# Designing a minibinder against small ribosomal subunit protein uS8m

Target, uS8m from Saccharomycetales: MSLTKLGQTCAHLQNCSRVRMALTSIPYNKLHLKFAYNLYKNGFLTSLQKGSTKGPDVTPVEVTPDNIATRRLWLGMKYRENKPVLSTCRLVSKPSVRIILQVEELKKLCSGISVRLVKPLQPGELMLVRCGDDILEINEAIAKRRGGEVLCRVK

Starting binder: GPVERFKRFVLRYSIKSMTIVSKLEARVDKPFYRAMRAARRAGASRRVFRRIRRTRRRLYRPIYRIQNFLFRIYNRLFRMLLRLIRALQ

Computed backbone of the complex, before any changes:
């Protein structure tokens, strides 16, 4: 799994919000699907659809090894009161400096305490943690008593 | 309008550039997963698995360079789009 690819995706989404795009896409892969699902579940997106390079699927298409390179995730960007719901999207853990925290350290971030130069969670902010094969919102990770790599923060 | 046309161009560029990278990755990953499967069936040593993974990493280096190059162009196009939007406000 490439943090470089996730970081470029985060920058892309932030850019799309700045220019008020209604619909955008990212490459289809497992990391991006879990990432986008968390954005959708937490109210940052209006829609999440599988598709091709030309647009969202009209009819269901099975993702296979032969077509995966051209498969996309199509994301509806969300706006309220003429402001983007997603305004910033940044990696926390970077290839050069990985940030892997225990549950107690995640609790500190939620309690307003900085950990290893990671600033605490802000109001309305989403922080995503990779726990094994799962990507969880930070409070979900704490509730399941799972630590992990702090991937990104979104507000 | 010119802003909408440029937005569409930047979107199309993003899709095409990401697709190029995905196709390059697939060309490396298909034989990689085939080799891993064959090595597992043959009961190969850890040394063999390490060599297969090392080969994948080496083949990914130029792909990362292409990905980063295309992303730098994307960033320049996006900055131009922002300047156009601000000039028309």
């Amino acid at each position: 799994m490439s943090l470089t690819k996730l970081g470029q995706t985060c920058a892309h989404l932030q850019n799309c919000s700045r220019v008020r795009m209604a619909l955008t896409s990212i490459p289809y892969n497992k990391l991006h699907l879990k990432f986008a699902y968390n954005l959708y579940k937490n109210g940052f997106l209006t829609s999440l659809q599988k598709g091709s390079t030309k647009g969202p699927d009209v009819t269901p298409v099975e993702v296979t090894p032969d077509n995966i390179a051209t498969r996309r995730l199509w994301l509806g960007m969300k706006y309220r009161e003429n402001k983007p719901v997603l305004s910033t999207c940044r990696l926390v853990s970077k290839p050069s400096v990985r940030i892997i925290l225990q549950v107690e350290e995640l609790k500190k971030l939620c309690s307003g305490i900085s950990v290893r130069l990671v600033k605490p969670l802000q109001p309305g902010e989403l922080m995503l943690v990779r726990c094994g094969d799962d990507i969880l919102e930070i409070n979900e990770a704490i509730a399941k008593r799972r630590g992990g790599e702090v991937l990104c923060r979104v507000k | 309008g010119p802003v909408e046309r440029f937005k569409r161009f930047v979107l199309r560029y993003s899709i095409k550039s990401m697709t190029i990278v995905s196709k390059l990755e697939a060309r490396v990953d298909k034989p990689f997963y085939r080799a891993m499967r064959a090595a597992r069936r043959a009961g190969a040593s850890r040394r063999v698995f390490r060599r297969i993974r090392r080969t994948r990493r080496r083949l990914y280096r130029p792909i990362y360079r292409i990905q980063n190059f295309l992303f730098r162009i994307y960033n320049r196009l996006f900055r131009m789009l922002l300047r156009l939007i601000r000039a028309l406000q």

All structures and binding effects described here are computed predictions, not measurements.

## Serine 22 to methionine, lysine 30 to methionine, phenylalanine 78 to leucine

Q: Do these binder replacements make predicted binding better or worse than at the start?

A: Far worse. In the starting binder, Ser22 and Lys30 on helix 1 meet target Ala69 and Asp66, respectively, while Phe78 on helix 2 rests against target Asn15, Arg18 and Val19. The candidate finds no reliable binding position, and no single replacement can be blamed.

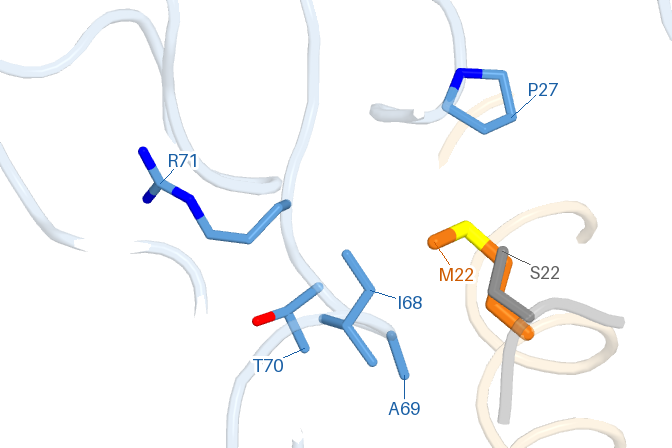
Serine 22 (gray) to methionine (orange), with target residues including Pro27 and Ala69 in blue. The close-ups each come from a single predicted structure, whose polar contacts are dashed; the description keeps to bonds found in a majority of the models.

## Leucine 81 to proline

Q: True or false: leucine 81 to proline weakens predicted binding.

A: True, severely. Binder Leu81 lies against target Val19, and with proline there is no dependable docking. Proline lacks the backbone hydrogen that helices rely on, so it probably distorts helix 2.

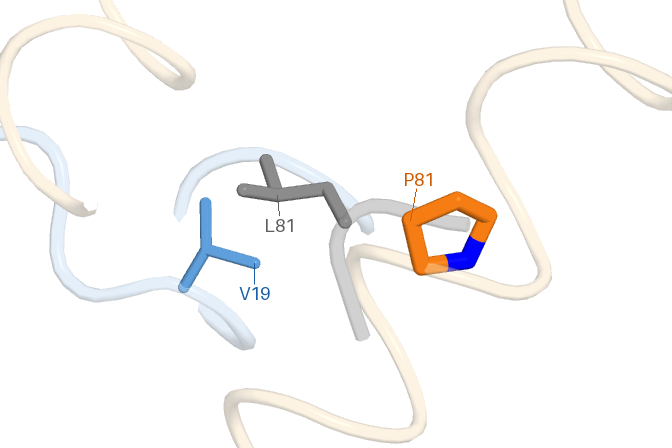
Leucine 81 to proline, overlaid on the earlier pose beside target Val19.

## Serine 14 to glutamine, tyrosine 64 to threonine, phenylalanine 78 to histidine

Q: Is modelled binding increased, decreased or unchanged by these replacements?

A: Greatly decreased. The binder docks differently, with its Gln14 on target Met21 and its Thr64 lacking a steady partner. Binder His78 meets target Arg20 instead of the patch around Val19, which may suit a less polar ring.

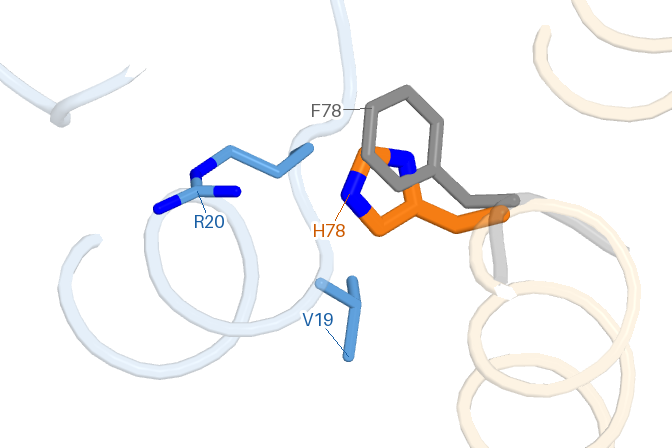
Phenylalanine 78 to histidine near target Val19 and Arg20, with the old binder overlaid on the new pose.

## Serine 14 to aspartate, lysine 23 to tyrosine, phenylalanine 78 to lysine

Q: Is this candidate expected to bind better or worse than the working design?

A: Far worse. Beforehand, binder Ser14 grazes target His12 and binder Lys23 leans on target Ala69; afterwards, no trustworthy complex emerges. Putting a charge where Phe78 covers the target's nonpolar Val19 is one plausible cost.

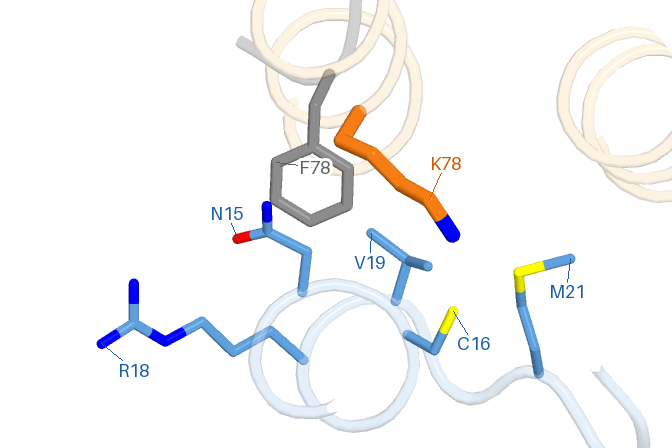
Phenylalanine 78 to lysine, with target Asn15, Arg18 and Val19.

## Tyrosine 64 to threonine, asparagine 75 to tyrosine, isoleucine 85 to tyrosine

Q: True or false: these replacements give a weaker predicted binder.

A: True, much weaker. Binder Tyr64 and Asn75 originally just brush the target, while Ile85 sits on target Val19. The new tyrosines may crowd this face of helix 2, but the docking is too uncertain to tell.

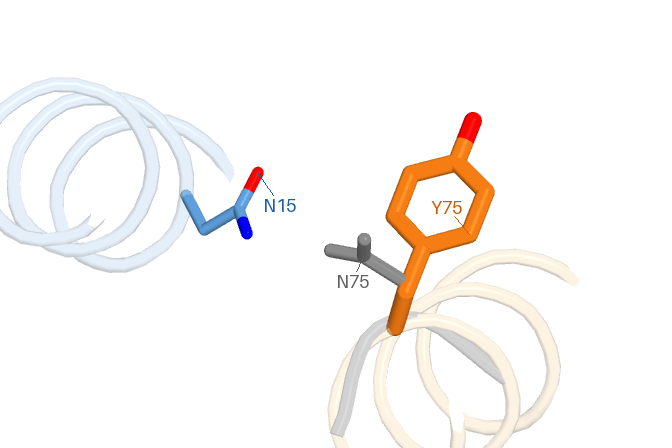
Asparagine 75 to tyrosine, overlaid on the earlier pose beside target Asn15.

## Isoleucine 15 to valine, phenylalanine 78 to tryptophan, isoleucine 85 to phenylalanine

Q: Does computed binding rise, fall or hold with these replacements?

A: It falls sharply. Valine shortens a side chain that touches target Thr53 and Trp74, and the other replacements add bulk near target Val19. No convincing binding position remains even though all are hydrophobic, which suggests that shape matters too.

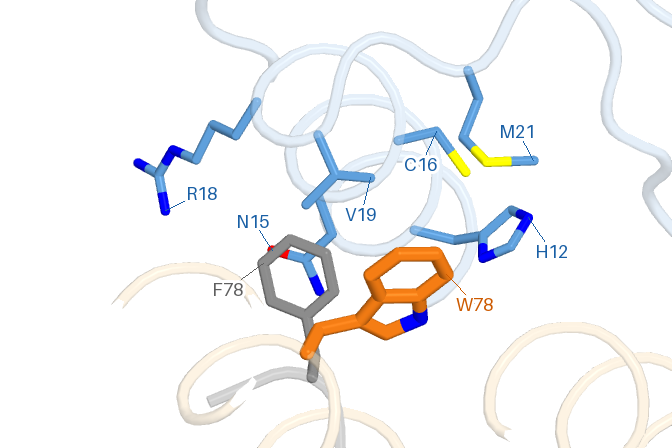
Phenylalanine 78 to tryptophan, with target His12, Asn15, Val19 and Met21.

## Serine 22 to asparagine

Q: Does serine 22 to asparagine leave predicted binding better or worse?

A: Better, and Asn22 joins the working design. Both side chains rest on target Ala69, while binder Phe78 loses touch with target Arg18. Asparagine may fill the space more snugly, but the contacts do not explain the gain.

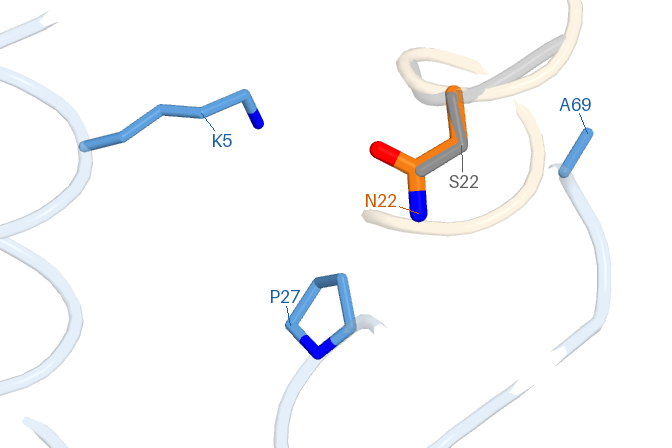
Serine 22 to asparagine, with target Lys5, Pro27 and Ala69.

## Lysine 30 to aspartate

Q: True or false: lysine 30 to aspartate weakens modelled binding.

A: True, so lysine stays. Binder Lys30 lies against target Pro65 and forms a salt bridge with target Asp66, whereas aspartate keeps no lasting contact. It is shorter and shares Asp66's negative charge, a likely reason for the loss. Binder Leu82 also parts from target Arg18.

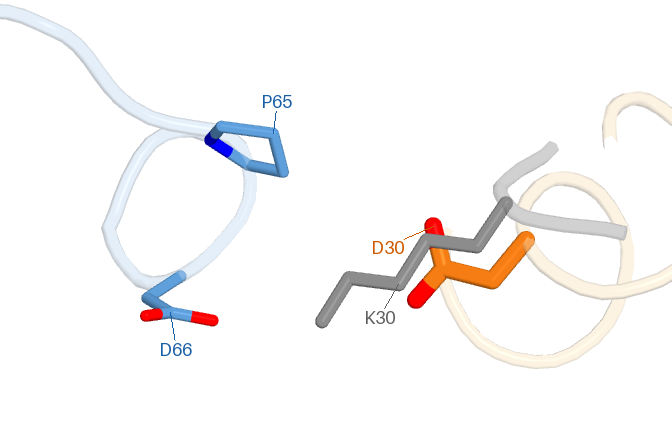
Lysine 30 to aspartate, with target Pro65 and Asp66.

## Phenylalanine 71 to tyrosine, tyrosine 74 to methionine

Q: Is predicted binding increased, decreased or unchanged by this pair?

A: Increased, and both are carried forward. Locally, contacts thin out: binder Tyr71 only grazes target Gln8, binder Gln67 lets go of it, and Met74 gives up tyrosine's hydrogen bonds to target His12 and Asn15.

Helix 1 may compensate. Its Lys7 trades packing against target Val19 for a hydrogen bond to the target's Arg20 backbone, while its Val10 and Met18 reach target Met21 and His12, respectively. Neither replacement can be credited alone.

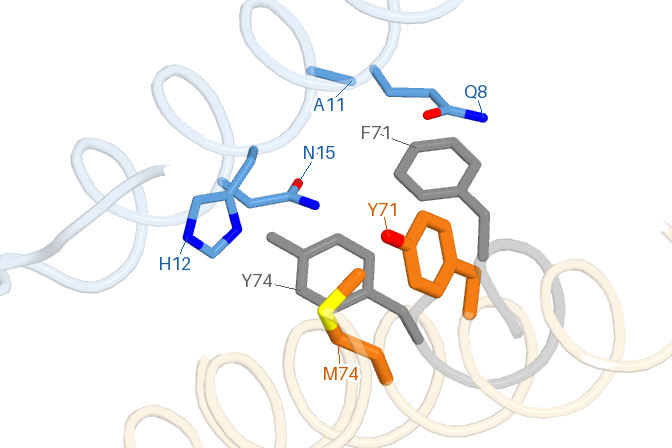
Tyrosine 74 to methionine and phenylalanine 71 to tyrosine, with target Gln8, Ala11, His12 and Asn15.

## Methionine 18 to glutamine, tyrosine 71 to phenylalanine, methionine 74 to glutamate

Q: Should we expect better or worse binding from these replacements?

A: Better, by prediction, and all three enter the working design. Binder Gln18 stays against target Pro27, loses methionine's contact with target His12 and now hydrogen bonds to target Arg72. The restored Phe71 covers target Gln8 and Ala11, and Glu74 hydrogen bonds to target His12, which Met74 only skimmed. Binder Gln67 also regains its bond to target Gln8. Pairing polar groups plausibly helps, though the individual contributions are unresolved.

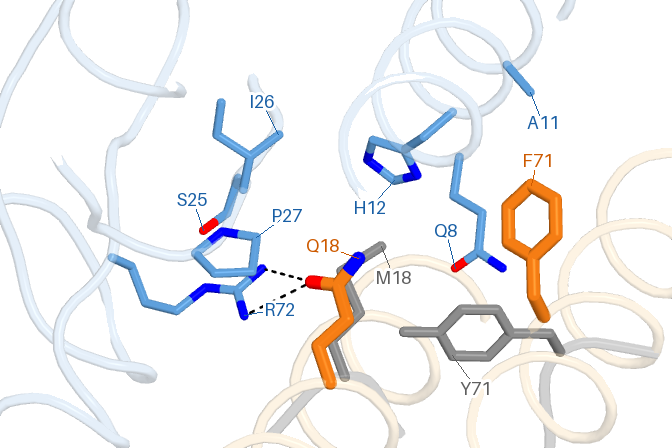
Methionine 18 to glutamine and tyrosine 71 to phenylalanine, with target Gln8, Ala11, Pro27 and Arg72.

## Asparagine 22 to serine, glutamine 67 to methionine

Q: True or false: this pair weakens computed binding.

A: False; it barely shifts, and the working design stands. Binder position 22 still touches target Ala69. Met67 cannot keep glutamine's hydrogen bond to target Gln8 but adds contact with target Thr4, perhaps offsetting the return to serine.

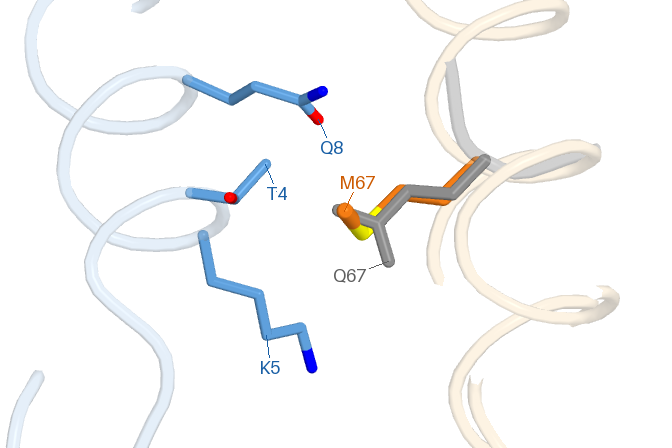
Glutamine 67 to methionine, with target Thr4, Lys5 and Gln8.

## Glutamine 18 to methionine, glutamine 67 to methionine, asparagine 68 to arginine

Q: Do these replacements raise, lower or preserve predicted binding?

A: They roughly preserve it, and none is kept. Binder position 18 loses its hydrogen bond to target Arg72, and positions 67 and 68 lose theirs to target Gln8. Met67's added contact with target Thr4 may compensate, or these bonds may offer little over bonding to water.

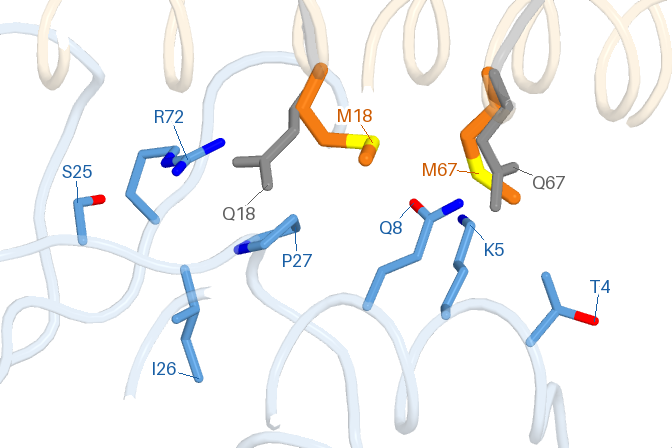
Glutamines 67 and 18 to methionine, with target Thr4, Gln8, Pro27 and Arg72.

## Serine 14 to glutamine, phenylalanine 71 to tyrosine, phenylalanine 78 to isoleucine

Q: Is this candidate's modelled binding better or worse than the working design's?

A: Worse, so it is set aside. Binder Phe78 by now spans target His12, Asn15, Cys16, Val19 and Met21; the smaller isoleucine reaches only Asn15 and Val19. Binder positions 71 and 68 also lose hold of target Gln8. New contacts, including binder Gln14 on target His12, apparently fail to make up the difference.

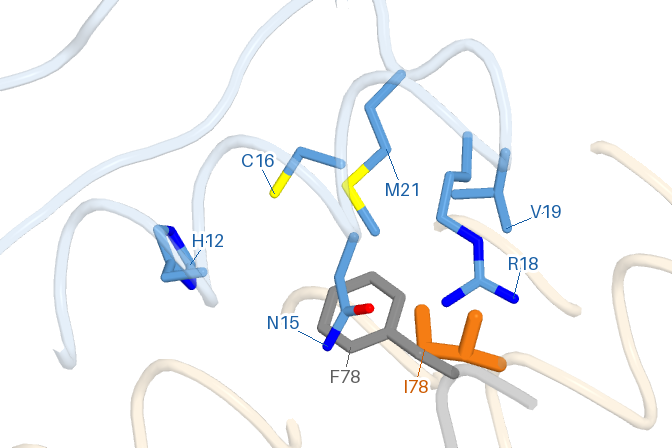
Phenylalanine 78 to isoleucine, with target His12, Asn15, Cys16, Val19 and Met21.

## Proline 2 to isoleucine

Q: True or false: proline 2 to isoleucine is expected to weaken binding.

A: False; predicted binding is about equal, and proline stays. At this tip of binder helix 1, neither side chain consistently touches the target.

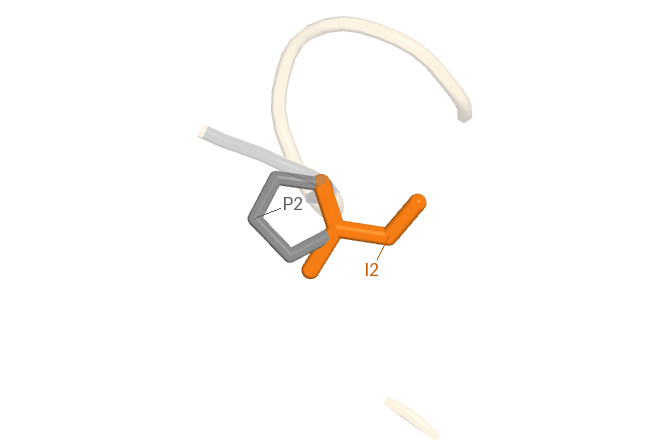
Proline 2 to isoleucine, with no target residue close enough to draw.

## Leucine 82 to glutamate

Q: Is computed binding increased, decreased or unchanged by leucine 82 to glutamate?

A: Essentially unchanged, so leucine remains. Binder helix 2 exchanges a nonpolar contact with target Val19 for a salt bridge to target Arg18, seemingly an even trade.

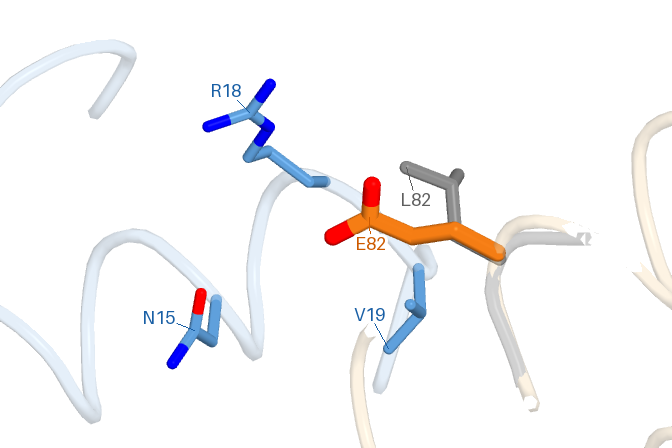
Leucine 82 to glutamate, with target Asn15, Arg18 and Val19.

## What this target wants from a binder

The best design carries methionine 18 to glutamine, serine 22 to asparagine and tyrosine 74 to glutamate, and is predicted to bind far better than the start.

Final binder: GPVERFKRFVLRYSIKSQTIVNKLEARVDKPFYRAMRAARRAGASRRVFRRIRRTRRRLYRPIYRIQNFLFRIENRLFRMLLRLIRALQ

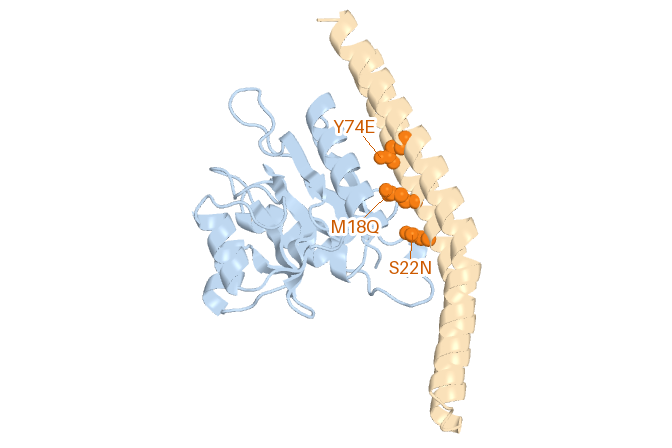
The final complex, with the target pale blue, the binder pale orange and side chains that differ from the start as orange spheres.

On binder helix 2, the predictions favor a nonpolar cluster of Phe78, Leu81 and Ile85 around target Val19. Every candidate that replaces Phe78 fares worse, though none changes it alone. Binder Phe71 covers target Gln8 and Ala11, and Glu74 offers target His12 a hydrogen bond partner.

On helix 1, they favor hydrophobic Val10 against target Met21, Leu11 and Ile15 against target Trp74, and Lys7 bonding to the target backbone. Asparagine at binder position 22, beside target Ala69, is the only gain traced to a single replacement. Binder Gln18, Gln67 and Asn68 supply hydrogen bonds but can be exchanged together at little predicted cost, and positions 2 and 82 also show some freedom.

The predictions argue against proline at binder position 81 and a negative charge at position 30, and more tentatively against replacing Phe78 or putting a bulky ring at position 85.